Client: How does a small protein grip a beta sheet whose exposed face mixes greasy side chains with charged ones, and whose edge offers backbone hydrogen bonds? My target is small ribosomal subunit protein bS6 from Candidatus Beckwithbacteria, and my design is a 92-residue minibinder.

Target: MSSYELTLVFREDTKDAQSQAKTLVAGIIKTTKVWGVRDLAYPIMGQKRGNYFHLELELEPNQVAPLDKTIRQNDAILRHLLISQA

Starting binder: NEEDEGIEVRIDDDGTPEDTRLVKKFVRRAFRLVREDPNATVEDVIAVGRRVFRRHPLLRELWEEVVKGDYTREEWPFMALGLQDLIAGVRQ

The predicted pose of the binder on its target:
Amino acid sequence: MSSYELTLVFREDTKDAQSQAKTLVAGIIKTTKVWGVRDLAYPIMGQKRGNYFHLELELEPNQVAPLDKTIRQNDAILRHLLISQA
Amino acid sequence: NEEDEGIEVRIDDDGTPEDTRLVKKFVRRAFRLVREDPNATVEDVIAVGRRVFRRHPLLRELWEEVVKGDYTREEWPFMALGLQDLIAGVRQ
């Protein structure tokens, strides 16, 4: 397994966003930080604010692309940033 | 400086390929800075962005809008996400 950091921005009106964030990950979640609802620098799909989460993850390399694809297909997620640790 | 040898970054593709490449470059350098130097400040992260975007007039201008925000050290990823928001706004 390798280490990753994932930042997610959910639509403000997402029910149980933290639970949804944790459900997306097939691997190990080392930490979860709830950074809260904050203004977006520019509205996305009519949303002025987003709900920000940061996860430290352990994933097998073959889980990364499926995770990225699942995130991109989820209409509740406005933005993501996924960083592998060397 | 090959990204496959060190740090891989995945982000939304809201701008041109060059926009995305430069945002990823900022993320890699900011991530490395913050991990390797416990004394690195938000101002140090801001300086990384100013160097990365120096030769790209649009991103240089948008970066100066991003840096007007208020961030803790741990919130440095918000700067990359905020820049992507602004890119999407101007290239829409």

Consultant: It has to cover nonpolar surface while finding partners for the polar groups it buries. Your design lays its first strand along the target's sheet and brings its first and fourth helices against the face. All structures and binding effects here are computed, and none is measured.

Client: Binder Arg35, in the first helix, hydrogen-bonds to target Gln85. Does R35K hurt or help binding?

Consultant: It is predicted to help, so this variant becomes the baseline. Lys35 only grazes Gln85, and that reduced contact does not explain the gain.

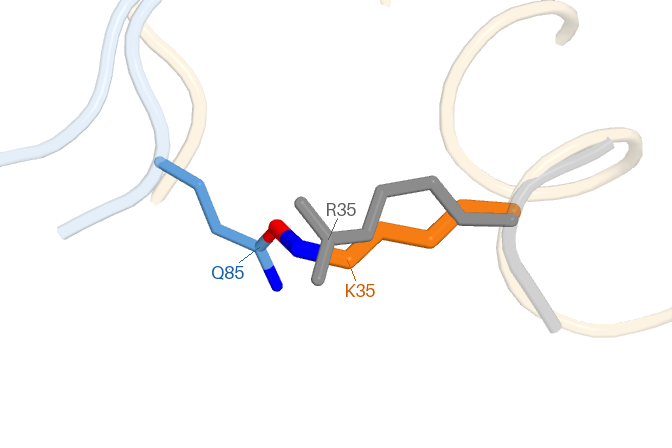
R35K beside target Gln85, with the old side chain gray, the new one orange and target residues blue. Here and below, any dashes link polar atoms that lie close in one sampled model; some don't hold up in repeat predictions, and the text doesn't count them.

Client: Binder Glu75, in the fourth helix, rests on target Trp35 and forms a salt bridge with Arg38. Does E75W compromise binding relative to the baseline?

Consultant: Yes, the prediction is that it does. Trp75 lies against both residues, but the salt bridge goes, as does a hydrogen bond from binder Asp70's backbone to Arg38. Aromatic contact apparently cannot replace those polar links.

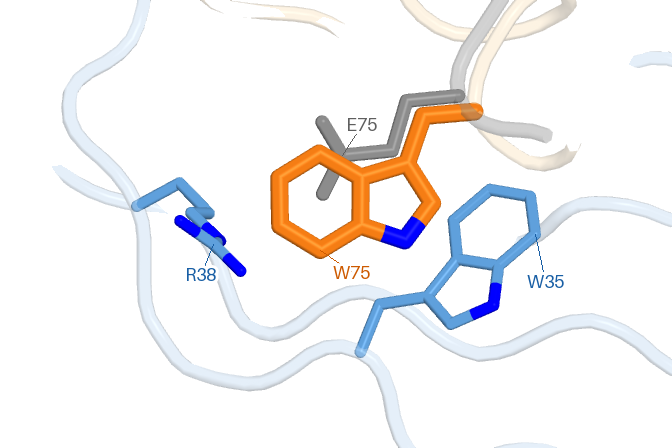
E75W with target Trp35 and Arg38.

Client: In the same helix, binder Leu81 touches target Thr7, Tyr52 and Arg79. Does the L81M variant bind more tightly?

Consultant: No, predicted binding is essentially unchanged, so leucine stays. Methionine keeps those contacts and also reaches the target's Val9, His80 and Leu81. The cost of ordering a more flexible chain may offset its reach.

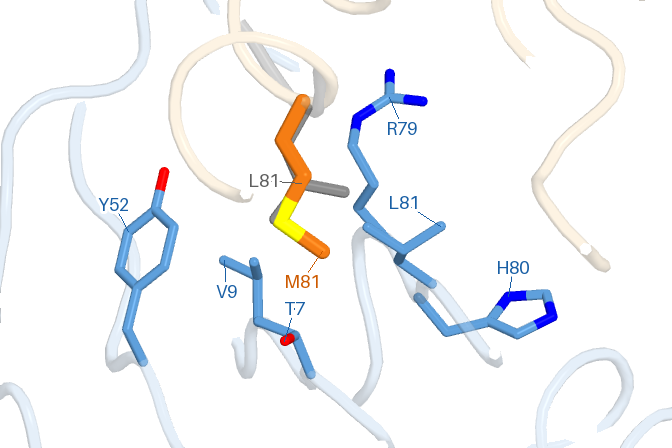
L81M among target Thr7, Val9, Tyr52, Arg79, His80 and Leu81.

Client: Binder Gly6, in a loop, shares a backbone hydrogen bond with target Ala86. Is the G6W variant worse than the baseline?

Consultant: Yes, it is modelled as worse. Tryptophan loses that bond and merely brushes target Ser84 and Ala86. Glycine's flexibility may be what lets the backbones meet.

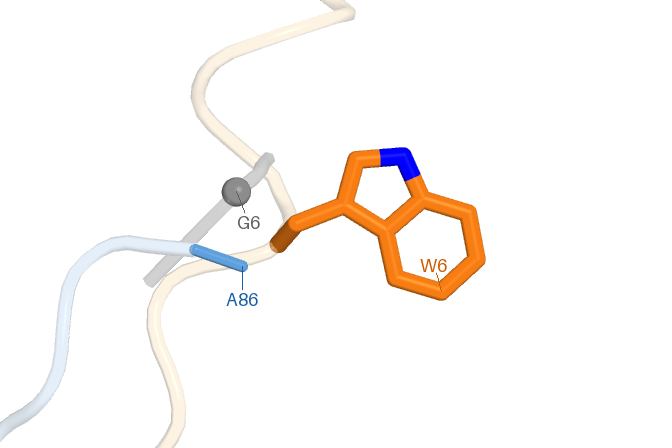
G6W near target Ala86.

Client: Another binder loop residue, Asp14, makes a salt bridge with target Arg79. Is binding better with D14G?

Consultant: No, it is predicted to be about the same. Glycine has no lasting target contact. Binder Asp12 now touches Arg79 without a salt bridge, and binder Gln84's backbone loses its hydrogen bond to that arginine. The contacts do not explain why these losses are tolerated.

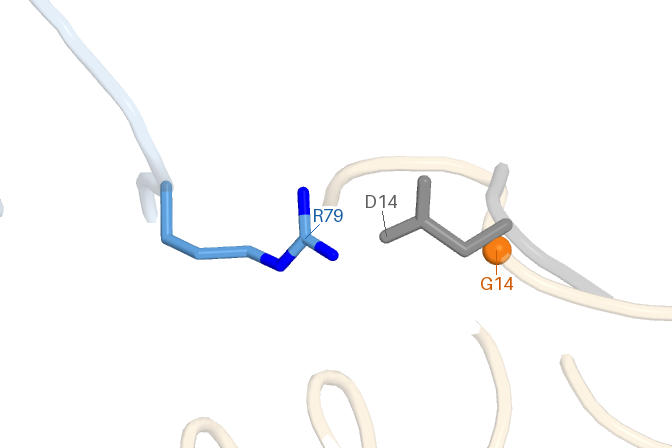
D14G with target Arg79.

Client: Binder Ala88, in the fourth helix, just skims target Arg79. True or false: with A88F, the design no longer binds as well as the baseline.

Consultant: False; it is expected to bind just as well. Phenylalanine settles against target Tyr42, but this added contact seems to offer no net benefit, and alanine stays.

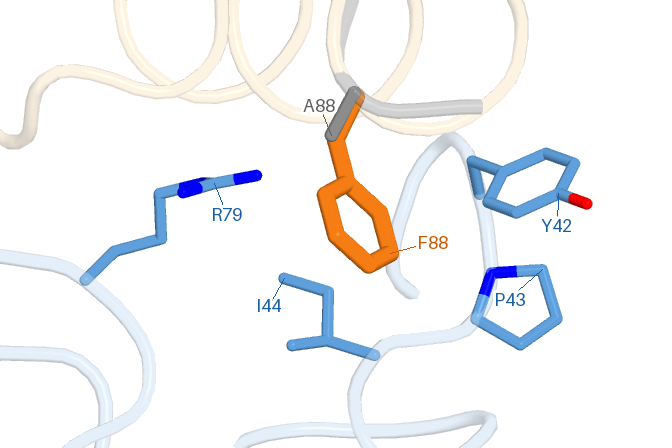
A88F with target Tyr42, Pro43, Ile44 and Arg79.

Client: One helical turn back, binder Asp85 touches target Ala41, Tyr42 and Ile44, hydrogen-bonds to Ala41's backbone and pairs with Arg79's charge. Does D85G help or hurt?

Consultant: It hurts predicted binding. Glycine hardly reaches Tyr42 or Arg79. The hydrogen bonds from binder Asp12 to target His80 and from binder Gln84 to Arg79 also disappear, while binder Leu81 trades target Tyr52 for His80. Aspartate probably ties the target's loop and strand to this helix.

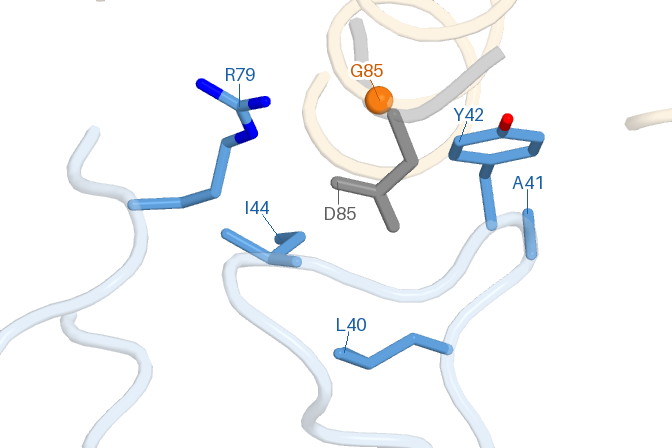
D85G with target Leu40, Ala41, Tyr42, Ile44 and Arg79.

Client: The binder's C-terminal Gln92 lightly touches target Tyr42. Does Q92V compromise binding?

Consultant: Yes, computed binding suffers. Valine makes no persistent contact with the target. A polar residue may suit the chain end better, though so faint a contact explains little.

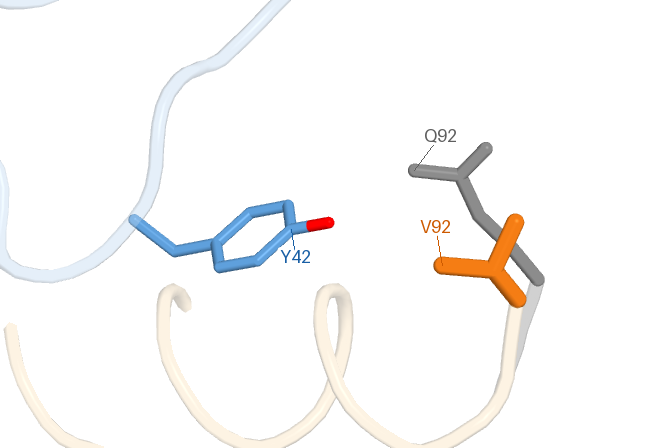
Q92V near target Tyr42.

Client: Binder Phe78, in the fourth helix, sits against target Trp35, Arg38 and Tyr52. Does the F78Y variant bind more tightly than the baseline?

Consultant: No, predicted binding is weaker. Tyrosine keeps the same partners, and binder Pro77 gains contact with Trp35, so the contacts give no clear cause. Perhaps a hydroxyl on the end of a rigid ring fits poorly here.

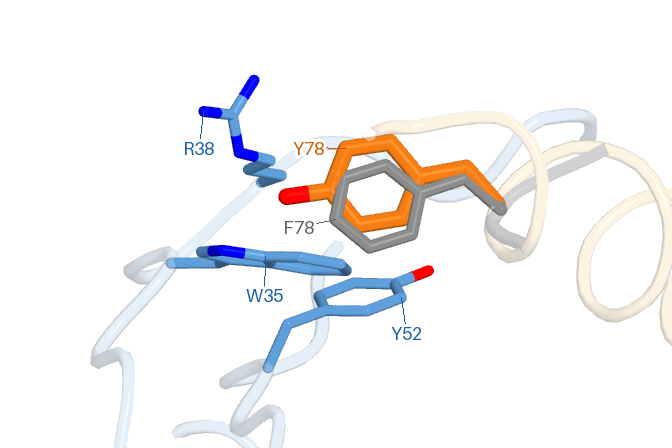
F78Y with target Trp35, Arg38 and Tyr52.

Client: Binder Gly89, late in that helix, grazes target Tyr42. Is the G89V variant worse at binding?

Consultant: Yes, it is predicted to be worse. Valine presses on Tyr42, while binder Asp85 loses its contact with that ring. The new side chain may displace a more useful interaction.

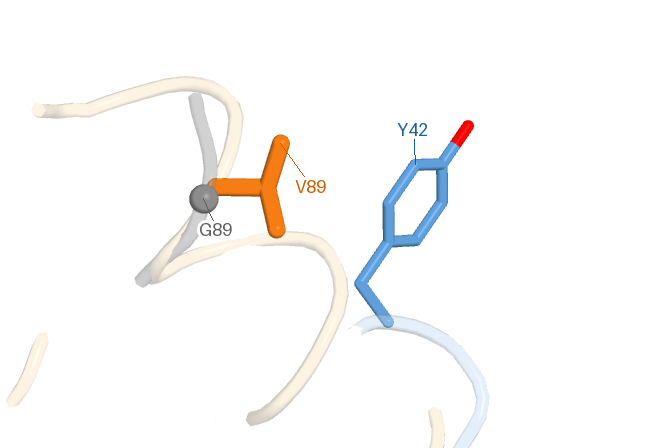
G89V beside target Tyr42.

Client: Binder Val9, in the first strand, makes only glancing contact with target Leu81 and Leu82. Does the design bind better with V9W?

Consultant: No, far worse in the prediction. Tryptophan lies against target Leu81, but backbone hydrogen bonds break between binder Glu8 and target Ser84, and between binder Arg10 and target Leu82. Arg10 also leaves target Val64. The large ring probably pries the paired strands apart.

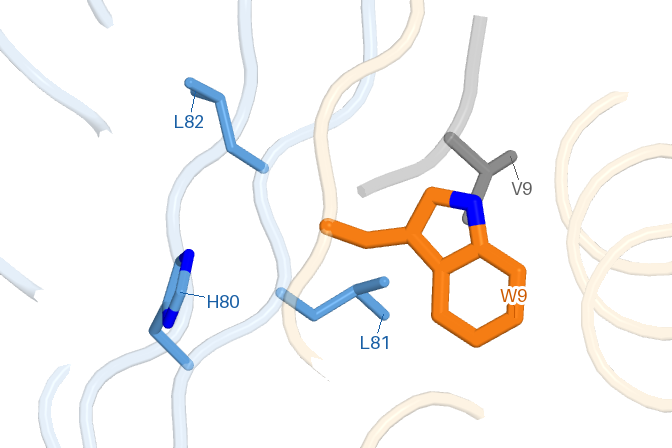
V9W with target His80, Leu81 and Leu82, the old binder overlaid on the new pose.

Client: Return to binder Asp14 and its salt bridge with target Arg79. True or false: with D14F, binding falls short of the baseline.

Consultant: True, it is expected to bind less well. Phenylalanine leans on Arg79, which loses its salt bridges to binder positions 12 and 14 and its hydrogen bond to binder Gln84. Glycine tolerates those same losses, so bulk is the likelier problem. Here binder Leu81 also parts from target Tyr52.

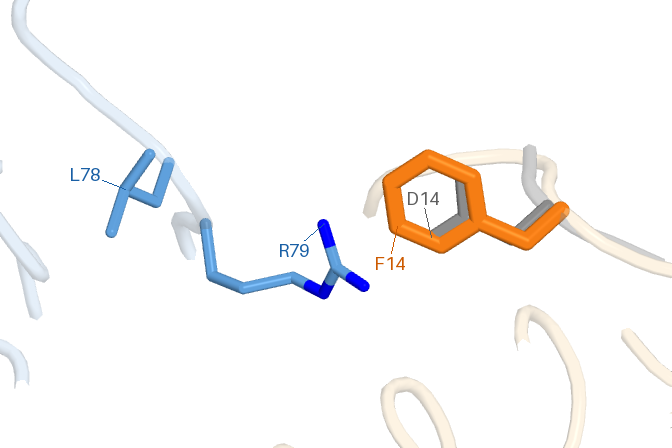
D14F with target Leu78 and Arg79.

Client: Does F78E hurt or help, given binder Phe78's contacts with target Trp35, Arg38 and Tyr52?

Consultant: Neither, by prediction, and the baseline stands. Glutamate touches Arg38 and Tyr52 and forms a salt bridge with the arginine, while binder Pro77 takes over contact with Trp35. Binder Asp12, Asp70 and Leu81 lose links to target His80, Arg38 and Tyr52, respectively. The new charge pair may balance those losses.

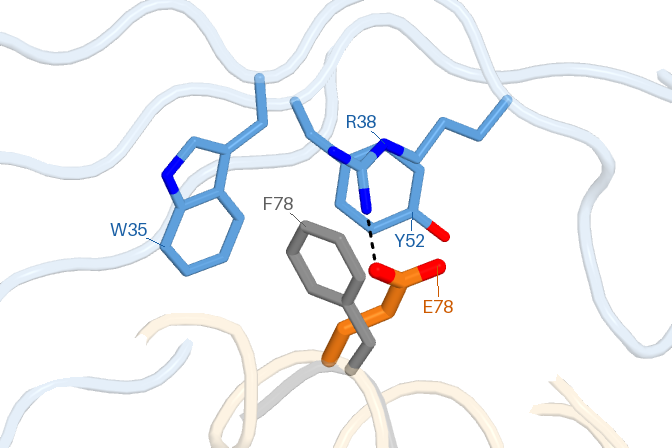
F78E with target Trp35, Arg38 and Tyr52.

Client: At binder Gly89, which scarcely meets target Tyr42, does G89I compromise binding?

Consultant: Yes, and the predicted loss is large. Isoleucine and binder Leu86 both contact Tyr42, but binder Asp85 loses its packing against target Ala41 and Tyr42 and its hydrogen bond to Ala41. Taken with valine, this suggests that growing bulk pushes the target's loop away from Asp85.

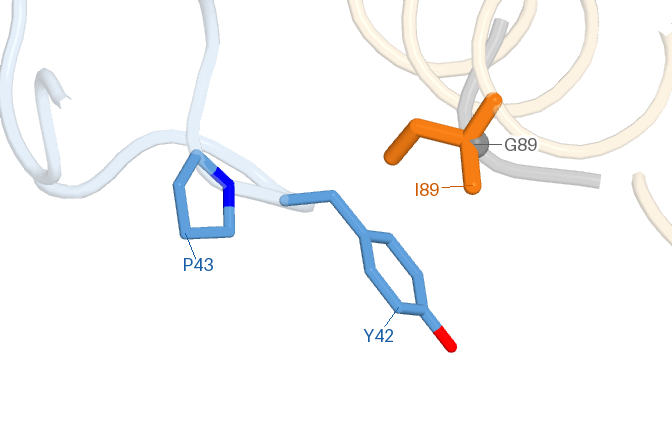
G89I beside target Tyr42 and Pro43.

Client: Binder Ile11, just past the first strand, hydrogen-bonds through its backbone to target Arg72. Does the I11N variant bind more tightly?

Consultant: No, modelled binding is weaker. Asparagine keeps that bond, but binder Asp12 loses a hydrogen bond to target His80 while gaining contact with Arg79. Isoleucine's nonpolar side chain may help position this loop.

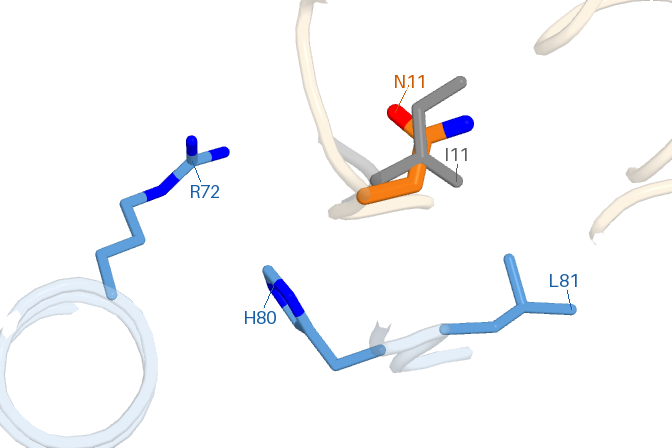
I11N with target Arg72, His80 and Leu81.

Client: Back at binder Glu75, which touches target Trp35 and pairs with Arg38, is the E75L variant worse than the baseline?

Consultant: Yes, its computed binding is worse. Leucine retains Trp35, but Arg38 loses both the salt bridge and its bond to binder Asp70's backbone. As with tryptophan, the missing carboxylate is the likely cause.

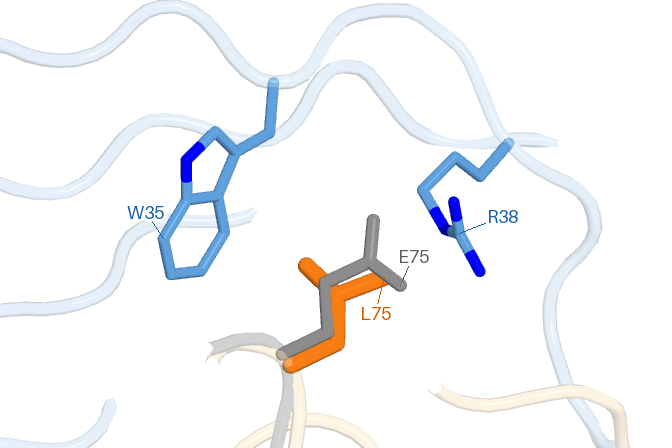
E75L with target Trp35 and Arg38.

Client: Binder Leu81 nestles against target Thr7, Tyr52 and Arg79. Is binding better with L81E?

Consultant: No, it is predicted to be far worse. Glutamate still touches Thr7 and Arg79, but loses Tyr52 and forms no salt bridge. Burying an unpaired charge is probably costly where leucine and methionine both fit.

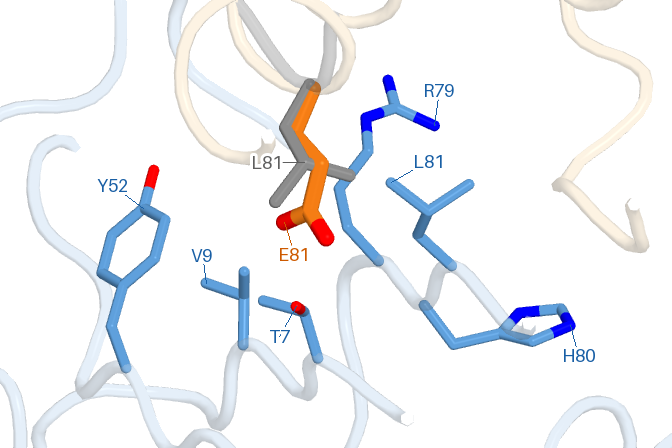
L81E among target Thr7, Val9, Tyr52, Arg79, His80 and Leu81.

Client: Take binder Phe78 again, against target Trp35, Arg38 and Tyr52. True or false: with F78I, the design no longer binds as well as the baseline.

Consultant: False; it is predicted to bind better, and the substitution is kept. Isoleucine holds the same partners, while binder Pro77 gains target Thr7 and Trp35, and binder Leu81 gains target His80. A smaller nonpolar side chain may let the helix seat more closely.

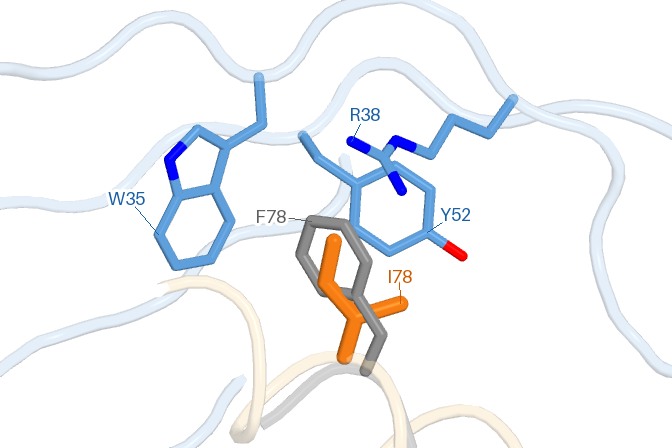
F78I with target Trp35, Arg38 and Tyr52.

Client: Which design comes out best overall?

Consultant: The R35K/F78I variant, which is predicted to bind far better than the start and has a confidently modelled interface. In this complex, binder Lys35 forms a salt bridge with target Glu5.

Final binder: NEEDEGIEVRIDDDGTPEDTRLVKKFVRRAFRLVKEDPNATVEDVIAVGRRVFRRHPLLRELWEEVVKGDYTREEWPIMALGLQDLIAGVRQ

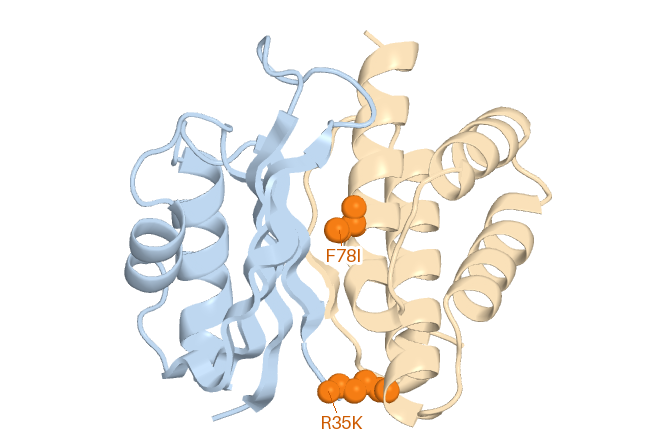
The final complex, with the target pale blue, the binder pale orange and the R35K/F78I side chains as orange spheres.

Client: So what does this target want from a binder?

Consultant: The predictions favor an undisturbed strand pairing, with binder Glu8 and Arg10 bonded to the backbone of target Ser84 and Leu82. They prefer compact valine at binder position 9, nonpolar isoleucine at 11, glycine at 6 and glutamine at 92.

On the sheet face, they favor aliphatic side chains: isoleucine at binder position 78, and leucine or methionine at 81. Binder Val27, Phe31 and Trp76 cover target Ile83, though no variant tests them. Around this patch, binder Glu75 and Asp85 supply carboxylates for target Arg38 and Arg79, and lysine does better than arginine at binder position 35. The charge on binder Asp14 appears dispensable.

In the binder, the predictions argue against large aromatics at 6, 9 and 14, tyrosine at 78, a negative charge at 81, removing the acids at 75 or 85, and branched side chains at 89. Extra contact tends not to pay when it displaces an existing hydrogen bond or salt bridge.